# Nanobody design against a cyanobacterial coiled-coil protein

The target was a coiled coil domain-containing protein from Cyanophyceae, possibly a single domain of it.

Target sequence: MANKPETKQAYEAKIKAQIDKLNAQIDEMKAKAKQAKADAAINYHKKIEELSTKRDAVKTKFQELQNSSEQAWGDVKVGFEKAWNDLHNAFDSAVSKFK

Starting nanobody: QVQLQESGGGLVQAGDSLRLSCAASGRPVSRYIVGWFRQAPGKEREFVAGISMSSIIIHYADFVKGRFTISRDNVKNTVYLQMNSLKPEDTAVYYCAADIALPISTDEEEYDYWGQGTQVTVSS

Folding the sequences together gives this model.
């Protein structure tokens, strides 16, 4: 099985699509938080805030990636991917609490 | 780009166990969701198990019914599939796949990076 070649444009398109999916999932989590009892709602809002903070950090790093040259984007991508990993960790933690 | 190589397949009898390994190189496996898929002769490839980047979220296909366990060892840069109580219908080529998607996907088309596969054959 051949692995897909990676271009800057293809990578950016995939990340944008994933951010769009995340925004919808955050909206769903907010709706669940509104239906929760007071104590549970506080914990849900804390997780949503952490997730939103990590999403915003990813967006900042994504802009840096988008603005990088074709020659430099591989190095800029490394920094972006650290933020992306932090976002996944926050996402996993949030999803585990909203089951 | 991450490169993946499966190992650990073989011929076993029904009821036996095997542990498959998906060794990653080129990139840390911790940067990916990882899925195991399998393909029996004449059938479409199907999702078996998946593990999130953090390892907090794990999904299993319904046919697994508690028999398989997926795990990740970031020090060895390897994801494992422990397969217990094997049945003849588990006979297939098993593939590991990796992606940056959020969340774990059961759709093989969402995974950009694939291993070459390892054969598991379970005789009755």
């Amino acid at each position: 099985m051949a692995n897909k070649p990676e271009t800057k444009q293809a990578y950016e398109a995939k990340i944008k699509a994933q951010i769009d999916k995340l925004n919808a999932q955050i909206d769903e989590m907010k709706a669940k938080a509104k239906q929760a009892k007071a104590d549970a709602a506080i914990n849900y809002h804390k997780k949503i805030e952490e997730l939103s903070t990590k999403r915003d950090a990813v967006k900042t790093k994504f802009q840096e990636l988008q603005n990088s040259s074709e020659q430099a984007w591989g190095d800029v991508k490394v920094g972006f991917e650290k933020a992306w990993n932090d976002l996944h960790n926050a996402f996993d933690s949030a999803v585990s609490k909203f089951k | 780009q991450v490169q993946l190589q499966e190992s650990g397949g073989g011929l076993v009898q029904a009821g036996d166990s095997l542990r498959l390994s998906c060794a990653a190189s080129g990139r840390p496996v911790s940067r990916y969701i990882v899925g195991w898929f399998r393909q029996a002769p004449g059938k479409e490839r199907e999702f078996v198990a998946g593990i999130s980047m953090s390892s907090i979220i794990i999904h299993y296909a319904d046919f697994v019914k508690g028999r398989f366990t997926i795990s990740r060892d970031n020090v060895k840069n390897t994801v494992y599939l422990q397969m217990n109580s094997l049945k003849p219908e588990d006979t297939a080529v098993y593939y590991c796949a990796a992606d940056i998607a959020l969340p774990i996907s059961t759709d093989e088309e969402e995974y950009d990076y694939w291993g070459q596969g390892t054969q598991v054959t379970v005789s009755s």

The site comprised the target's N-terminal loop and two helical stretches, roughly Tyr11 to Leu22 and Glu81 to Ser96. The nanobody's CDR3 reached all three, while CDR1 and CDR2 lay along the later helix. Nanobody numbering is sequential along the chain. No design was made or assayed, and all structures and outcomes were computed.

## 1. Ser52 to Thr

In the Ser52 to Thr variant, the predicted interaction with the target was weakened. Threonine kept this CDR2 position's hydrogen bond to target Asp92 and added packing against it. The contacts did not explain the loss, and the starting design remained the current lead.

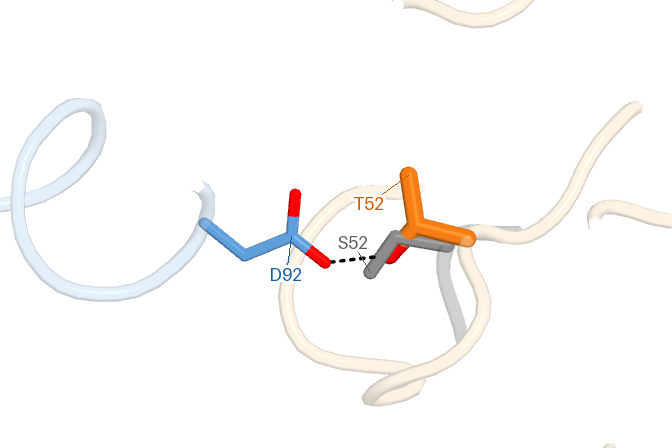
Ser52 to Thr beside target Asp92, with the old side chain gray, the new one orange and the target blue. These views use one predicted model apiece and draw its polar contacts as dashes; the text counts only contacts that most of the models share.

## 2. Arg31 to Leu

The predicted effect of Arg31 to Leu on binding was favorable. In CDR1, arginine had rested against target Asn85, whereas leucine packed against target Glu81. Binder Arg27 no longer sat close to the like-charged target Lys77, and binder Leu102 gained a backbone hydrogen bond to target Lys21. Reduced repulsion may have helped. This variant became the current lead.

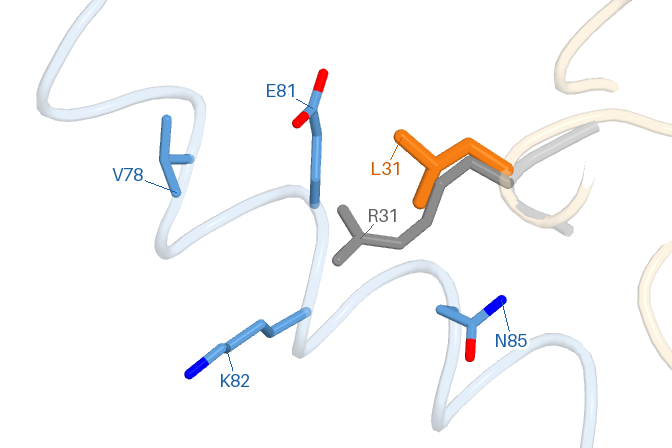
Arg31 to Leu with target Val78, Glu81, Lys82 and Asn85.

## 3. Met53 to Gly and Pro103 to Gly

In the model, Met53 to Gly with Pro103 to Gly made little difference to binding. Met53 in CDR2 had packed against target His88, and Pro103 in CDR3 against target Phe91. The glycines only grazed these rings, suggesting that neither contact was essential. The mutations were not kept.

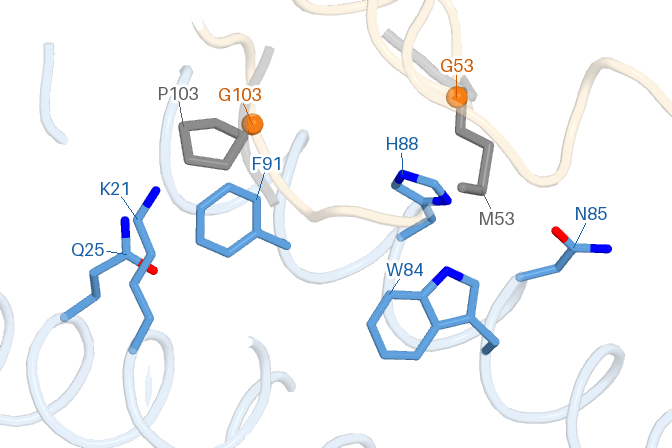
Met53 to Gly and Pro103 to Gly near target Trp84, His88 and Phe91.

## 4. Arg27 to Tyr and Pro103 to Glu

With Arg27 to Tyr and Pro103 to Glu, the predicted interaction was greatly weakened, and no reliable binding geometry emerged. Tyrosine could not reproduce the salt bridge from Arg27 to target Glu81, while glutamate put a charge where proline had met target Phe91. Either could have been responsible, and both were dropped.

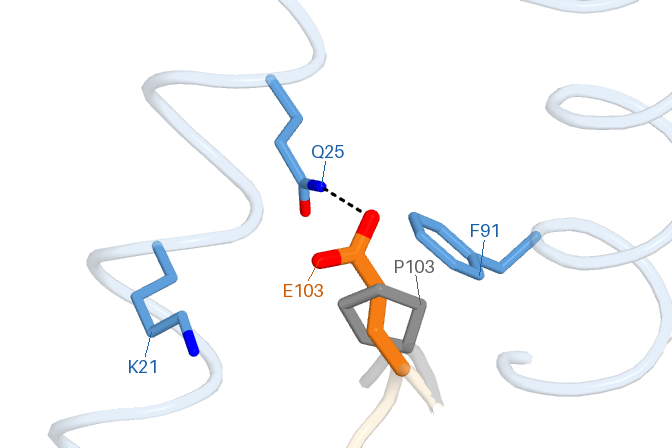
Pro103 to Glu with target Lys21, Gln25 and Phe91.

## 5. Arg27 to Lys and Asp112 to Glu

The computed effect of Arg27 to Lys with Asp112 to Glu was strongly detrimental, leaving the nanobody's placement uncertain. Arg27 had paired with target Glu81, and Asp112 in CDR3 with target Lys4 and Lys14. Both charges were conserved, so side-chain length or shape probably mattered at one or both positions. The current lead stood.

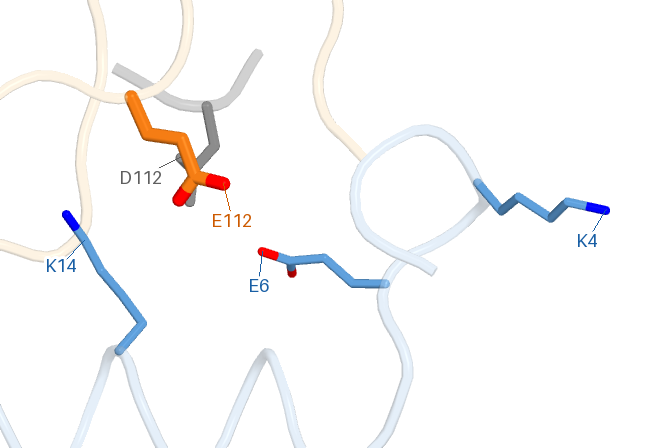
Asp112 to Glu with target Lys4, Glu6 and Lys14.

## 6. Met53 to Gly

Met53 to Gly alone was predicted to leave binding about the same. Packing against target His88 faded, and binder Ile100 exchanged its backbone hydrogen bond to target Trp84 for packing against it. Methionine appeared dispensable but stayed in the current lead.

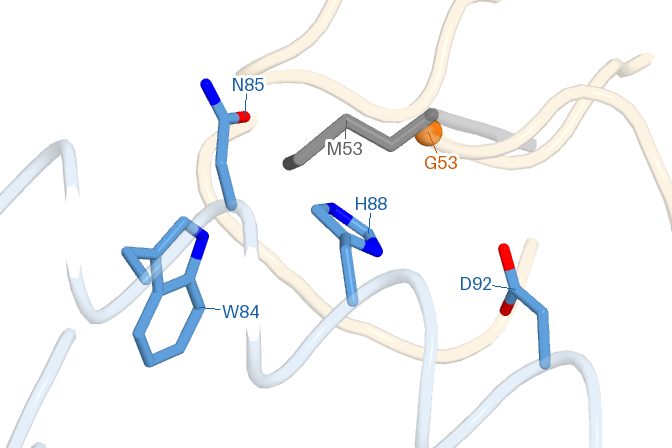
Met53 to Gly with target Trp84, Asn85, His88 and Asp92.

## 7. Met53 to Gly and Ala101 to Gly

In the variant combining Met53 to Gly and Ala101 to Gly, the modelled interaction was weakened. Like alanine, Gly101 in CDR3 scarcely met target Gln18 and His88, but its neighbors Ile100 and Leu102 lost backbone hydrogen bonds to target His88 and Lys21, respectively. Since Met53 to Gly alone was neutral, Gly101 appeared costly in this background. Neither was retained.

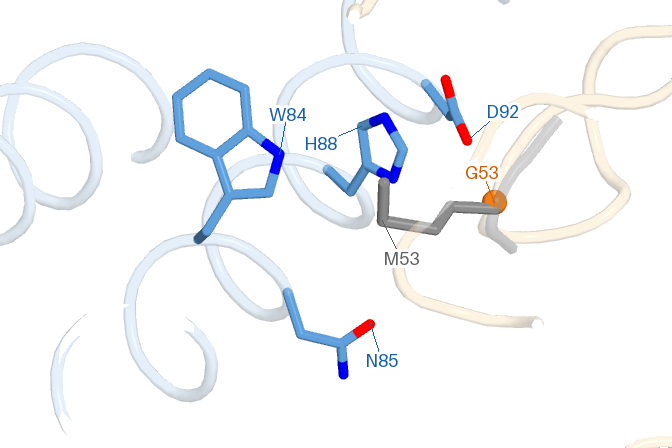
Met53 to Gly, from the double variant, with target Trp84, Asn85, His88 and Asp92.

## 8. Ile57 to Asp and Asp99 to Glu

The predicted effect of Ile57 to Asp with Asp99 to Glu was severely detrimental, and the complex could not be modelled confidently. Ile57 in CDR2 had packed against target Asp92, which an aspartate might repel. Lengthening Asp99 in CDR3 might also have disturbed its salt bridge to target Lys14. The pair was discarded.

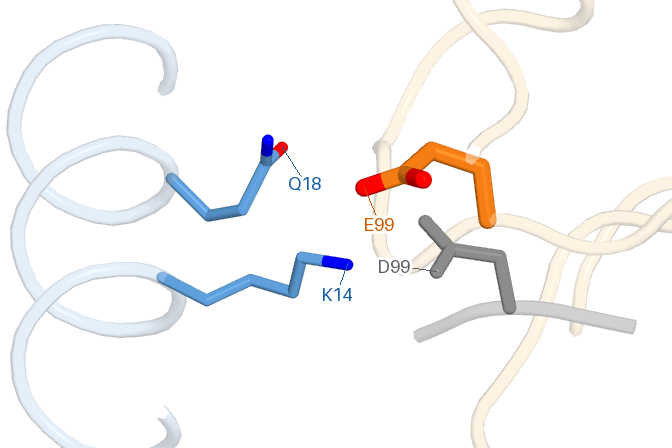
Asp99 to Glu with target Lys14 and Gln18.

## 9. Arg27 to Gly

By prediction, Arg27 to Gly was a large loss for binding. The salt bridge to target Glu81 disappeared, and glycine made no lasting contact. Binder Leu102 also lost its packing against target Leu87. Arginine probably anchored CDR1, consistent with the earlier variants that replaced it, and it was retained.

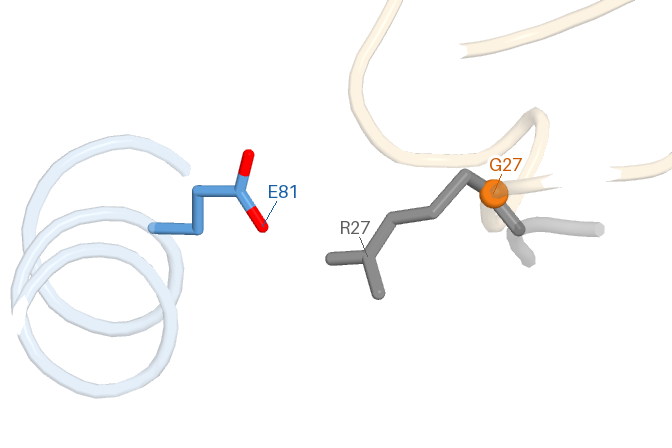
Arg27 to Gly beside target Glu81.

## 10. Ser52 to Thr and Ile100 to Tyr

With Ser52 to Thr and Ile100 to Tyr, the computed interaction was much weaker, with no dependable pose. Ile100 had nestled against target Tyr11, Lys14 and Ile15, where an aromatic ring may have been too bulky. Thr52 had already been unfavorable alone, so tyrosine's share was uncertain. Neither was carried forward.

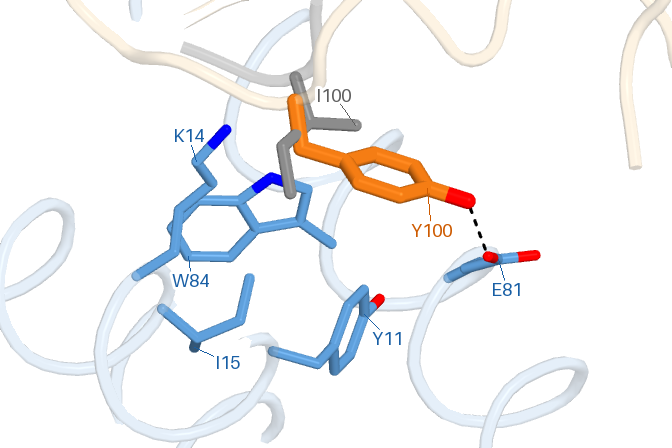
Ile100 to Tyr with target Tyr11, Lys14, Ile15 and Trp84.

## 11. Met53 to Asn

The modelled effect of Met53 to Asn was detrimental. Asparagine still packed against target His88 and added a hydrogen bond, but binder Ile100 lost contacts with target Tyr11 and Trp84. Because glycine was tolerated here, the new polar interaction may have shifted the fit unfavorably. The current lead was unchanged.

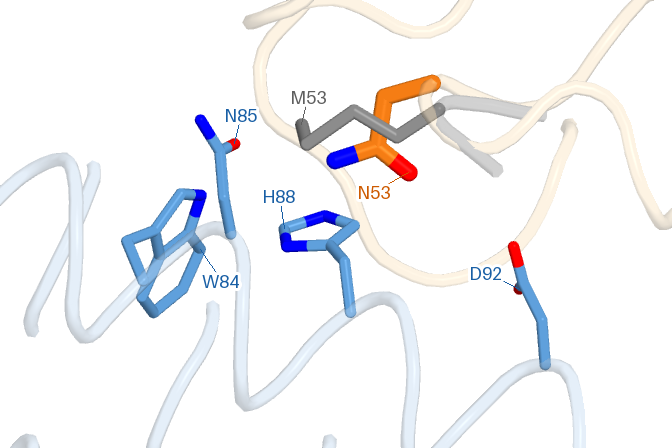
Met53 to Asn with target Trp84, Asn85, His88 and Asp92.

## 12. Ile100 to Glu and Glu110 to Tyr

Ile100 to Glu with Glu110 to Tyr came out as a major predicted loss and gave no trustworthy complex. Glutamate placed a charge at the largely nonpolar patch around target Tyr11 and Ile15. Tyrosine replaced an acidic CDR3 residue that had made a backbone hydrogen bond to target Lys14. Their effects could not be separated, and both were dropped.

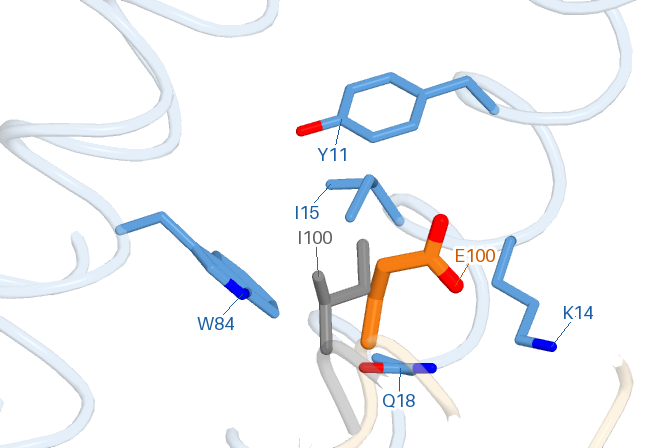
Ile100 to Glu with target Tyr11, Lys14, Ile15 and Trp84.

## 13. Ala101 to Gly and Pro103 to Gly

In the Ala101 to Gly and Pro103 to Gly variant, the predicted interaction was strengthened. Gly101 made a backbone hydrogen bond to target His88, while Ile100 lost its own, and binder Ile33 gained packing against that histidine. Gly103 largely gave up proline's contact with target Phe91. Neither mutation had helped alongside Gly53, so together they may have let CDR3 settle differently. This variant became the current lead.

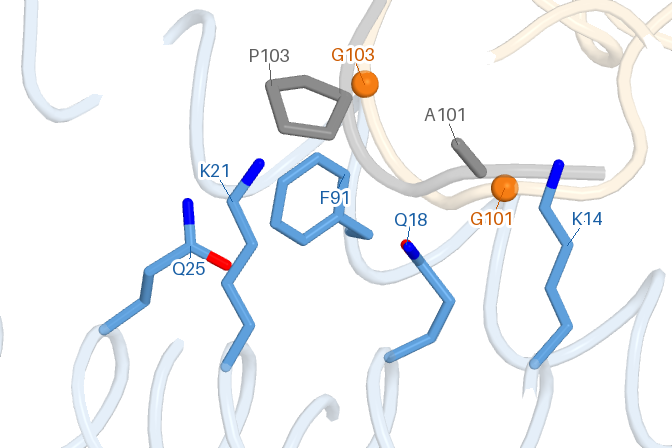
Ala101 to Gly and Pro103 to Gly near target Gln18, Lys21 and Phe91.

## 14. Ser54 to Thr and Ile57 to Thr

The expected effect of Ser54 to Thr with Ile57 to Thr on binding was detrimental. Thr54 kept serine's hydrogen bond to target Asp92 but packed against target Asn89 instead. The smaller Thr57 lost most of isoleucine's contact with target Asp92 and Ser96. Looser CDR2 packing was a plausible cause, and the pair was not kept.

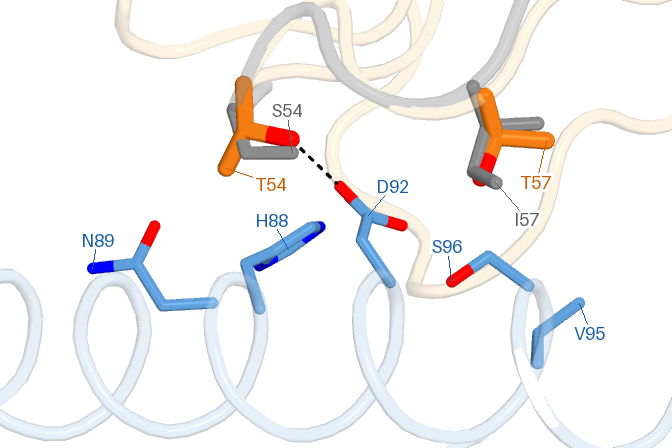
Ser54 to Thr and Ile57 to Thr with target Asn89, Asp92 and Ser96.

## 15. Ser52 to Tyr

Ser52 to Tyr registered as a large loss in predicted binding, with no well-defined pose. Serine's hydroxyl had bonded to target Asp92, whereas tyrosine carries its hydroxyl beyond a bulky ring. Together with the threonine result, this suggested little spare room. Serine stayed.

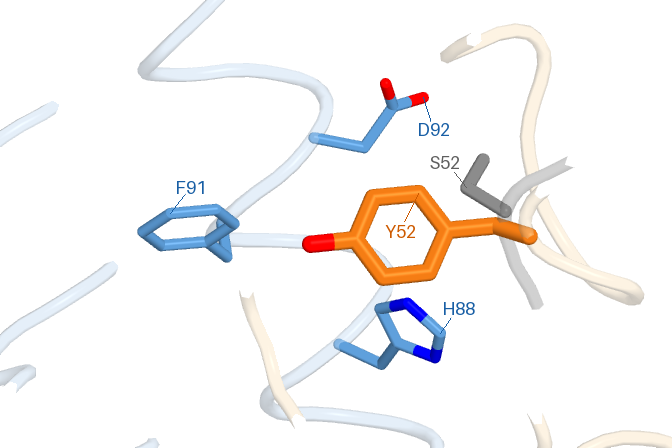
Ser52 to Tyr with target His88, Phe91 and Asp92.

## 16. Ile100 to Val and Asp112 to Ser

With Ile100 to Val and Asp112 to Ser, the modelled interaction was sharply weakened. Valine touched target Lys14 and Ile15 but lost isoleucine's contacts with target Tyr11 and Trp84. Uncharged serine forfeited the salt bridges to target Lys4 and Lys14. Both losses probably contributed, and the current lead was retained.

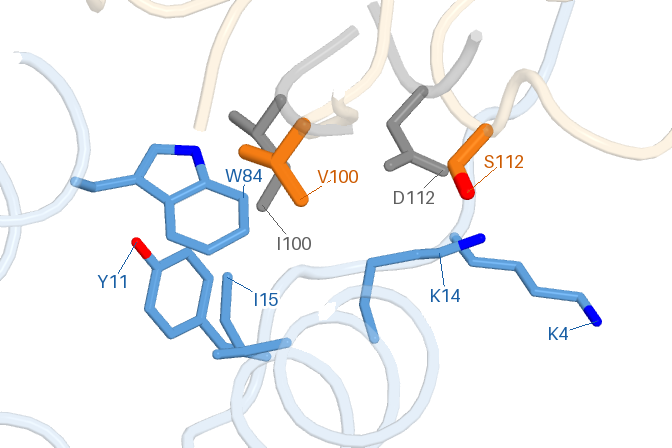
Ile100 to Val and Asp112 to Ser with target Lys4, Tyr11, Lys14 and Trp84.

## 17. Leu102 to Val and Tyr113 to Asp

The predicted effect of Leu102 to Val with Tyr113 to Asp was strongly detrimental, and the binding mode was unresolved. Leu102 had sat among target Leu22, Trp84, Leu87, His88 and Phe91, a pocket that the shorter valine may have underfilled. Tyr113 in CDR3 had lain against target Asn3. Neither mutation was isolated or kept.

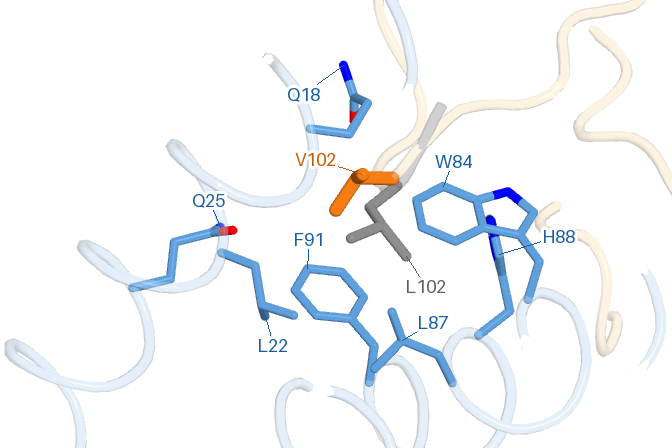
Leu102 to Val, laid onto the earlier design's pose, with target Leu22, Trp84, Leu87, His88 and Phe91.

The best design overall was variant 13, carrying Arg31 to Leu, Ala101 to Gly and Pro103 to Gly. Its predicted binding was far better than the starting design's, although confidence in the interface was moderate.

Final nanobody: QVQLQESGGGLVQAGDSLRLSCAASGRPVSLYIVGWFRQAPGKEREFVAGISMSSIIIHYADFVKGRFTISRDNVKNTVYLQMNSLKPEDTAVYYCAADIGLGISTDEEEYDYWGQGTQVTVSS

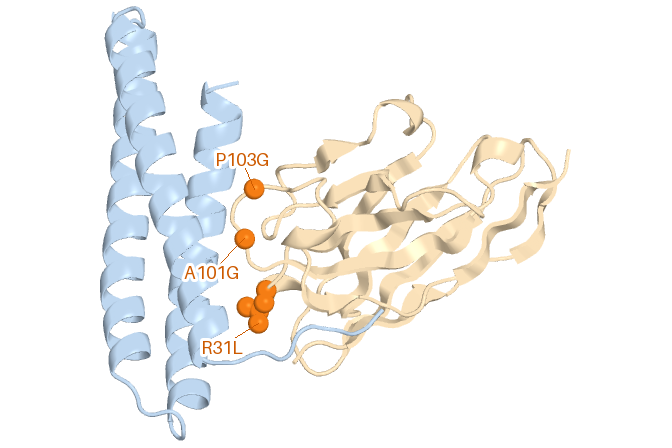
The final complex, with the target pale blue, the nanobody pale orange and the changed side chains as orange spheres.

The predictions favored an aliphatic core in CDR3, with Ile100 against target Tyr11 and Lys14, Leu102 in the pocket around target Trp84 and Phe91, and glycines together at 101 and 103. Around it, they favored Arg27 paired with target Glu81, leucine at 31, Asp99 and Asp112 facing the target's lysines, and Ser52, Ser54 and Ile57 around target Asp92.

They argued against removing Arg27, enlarging Ser52 or putting asparagine at 53. Variants that altered Ile100, Leu102 or the CDR3 aspartates also fared poorly, even with conservative substitutions, though that evidence came only from paired mutations.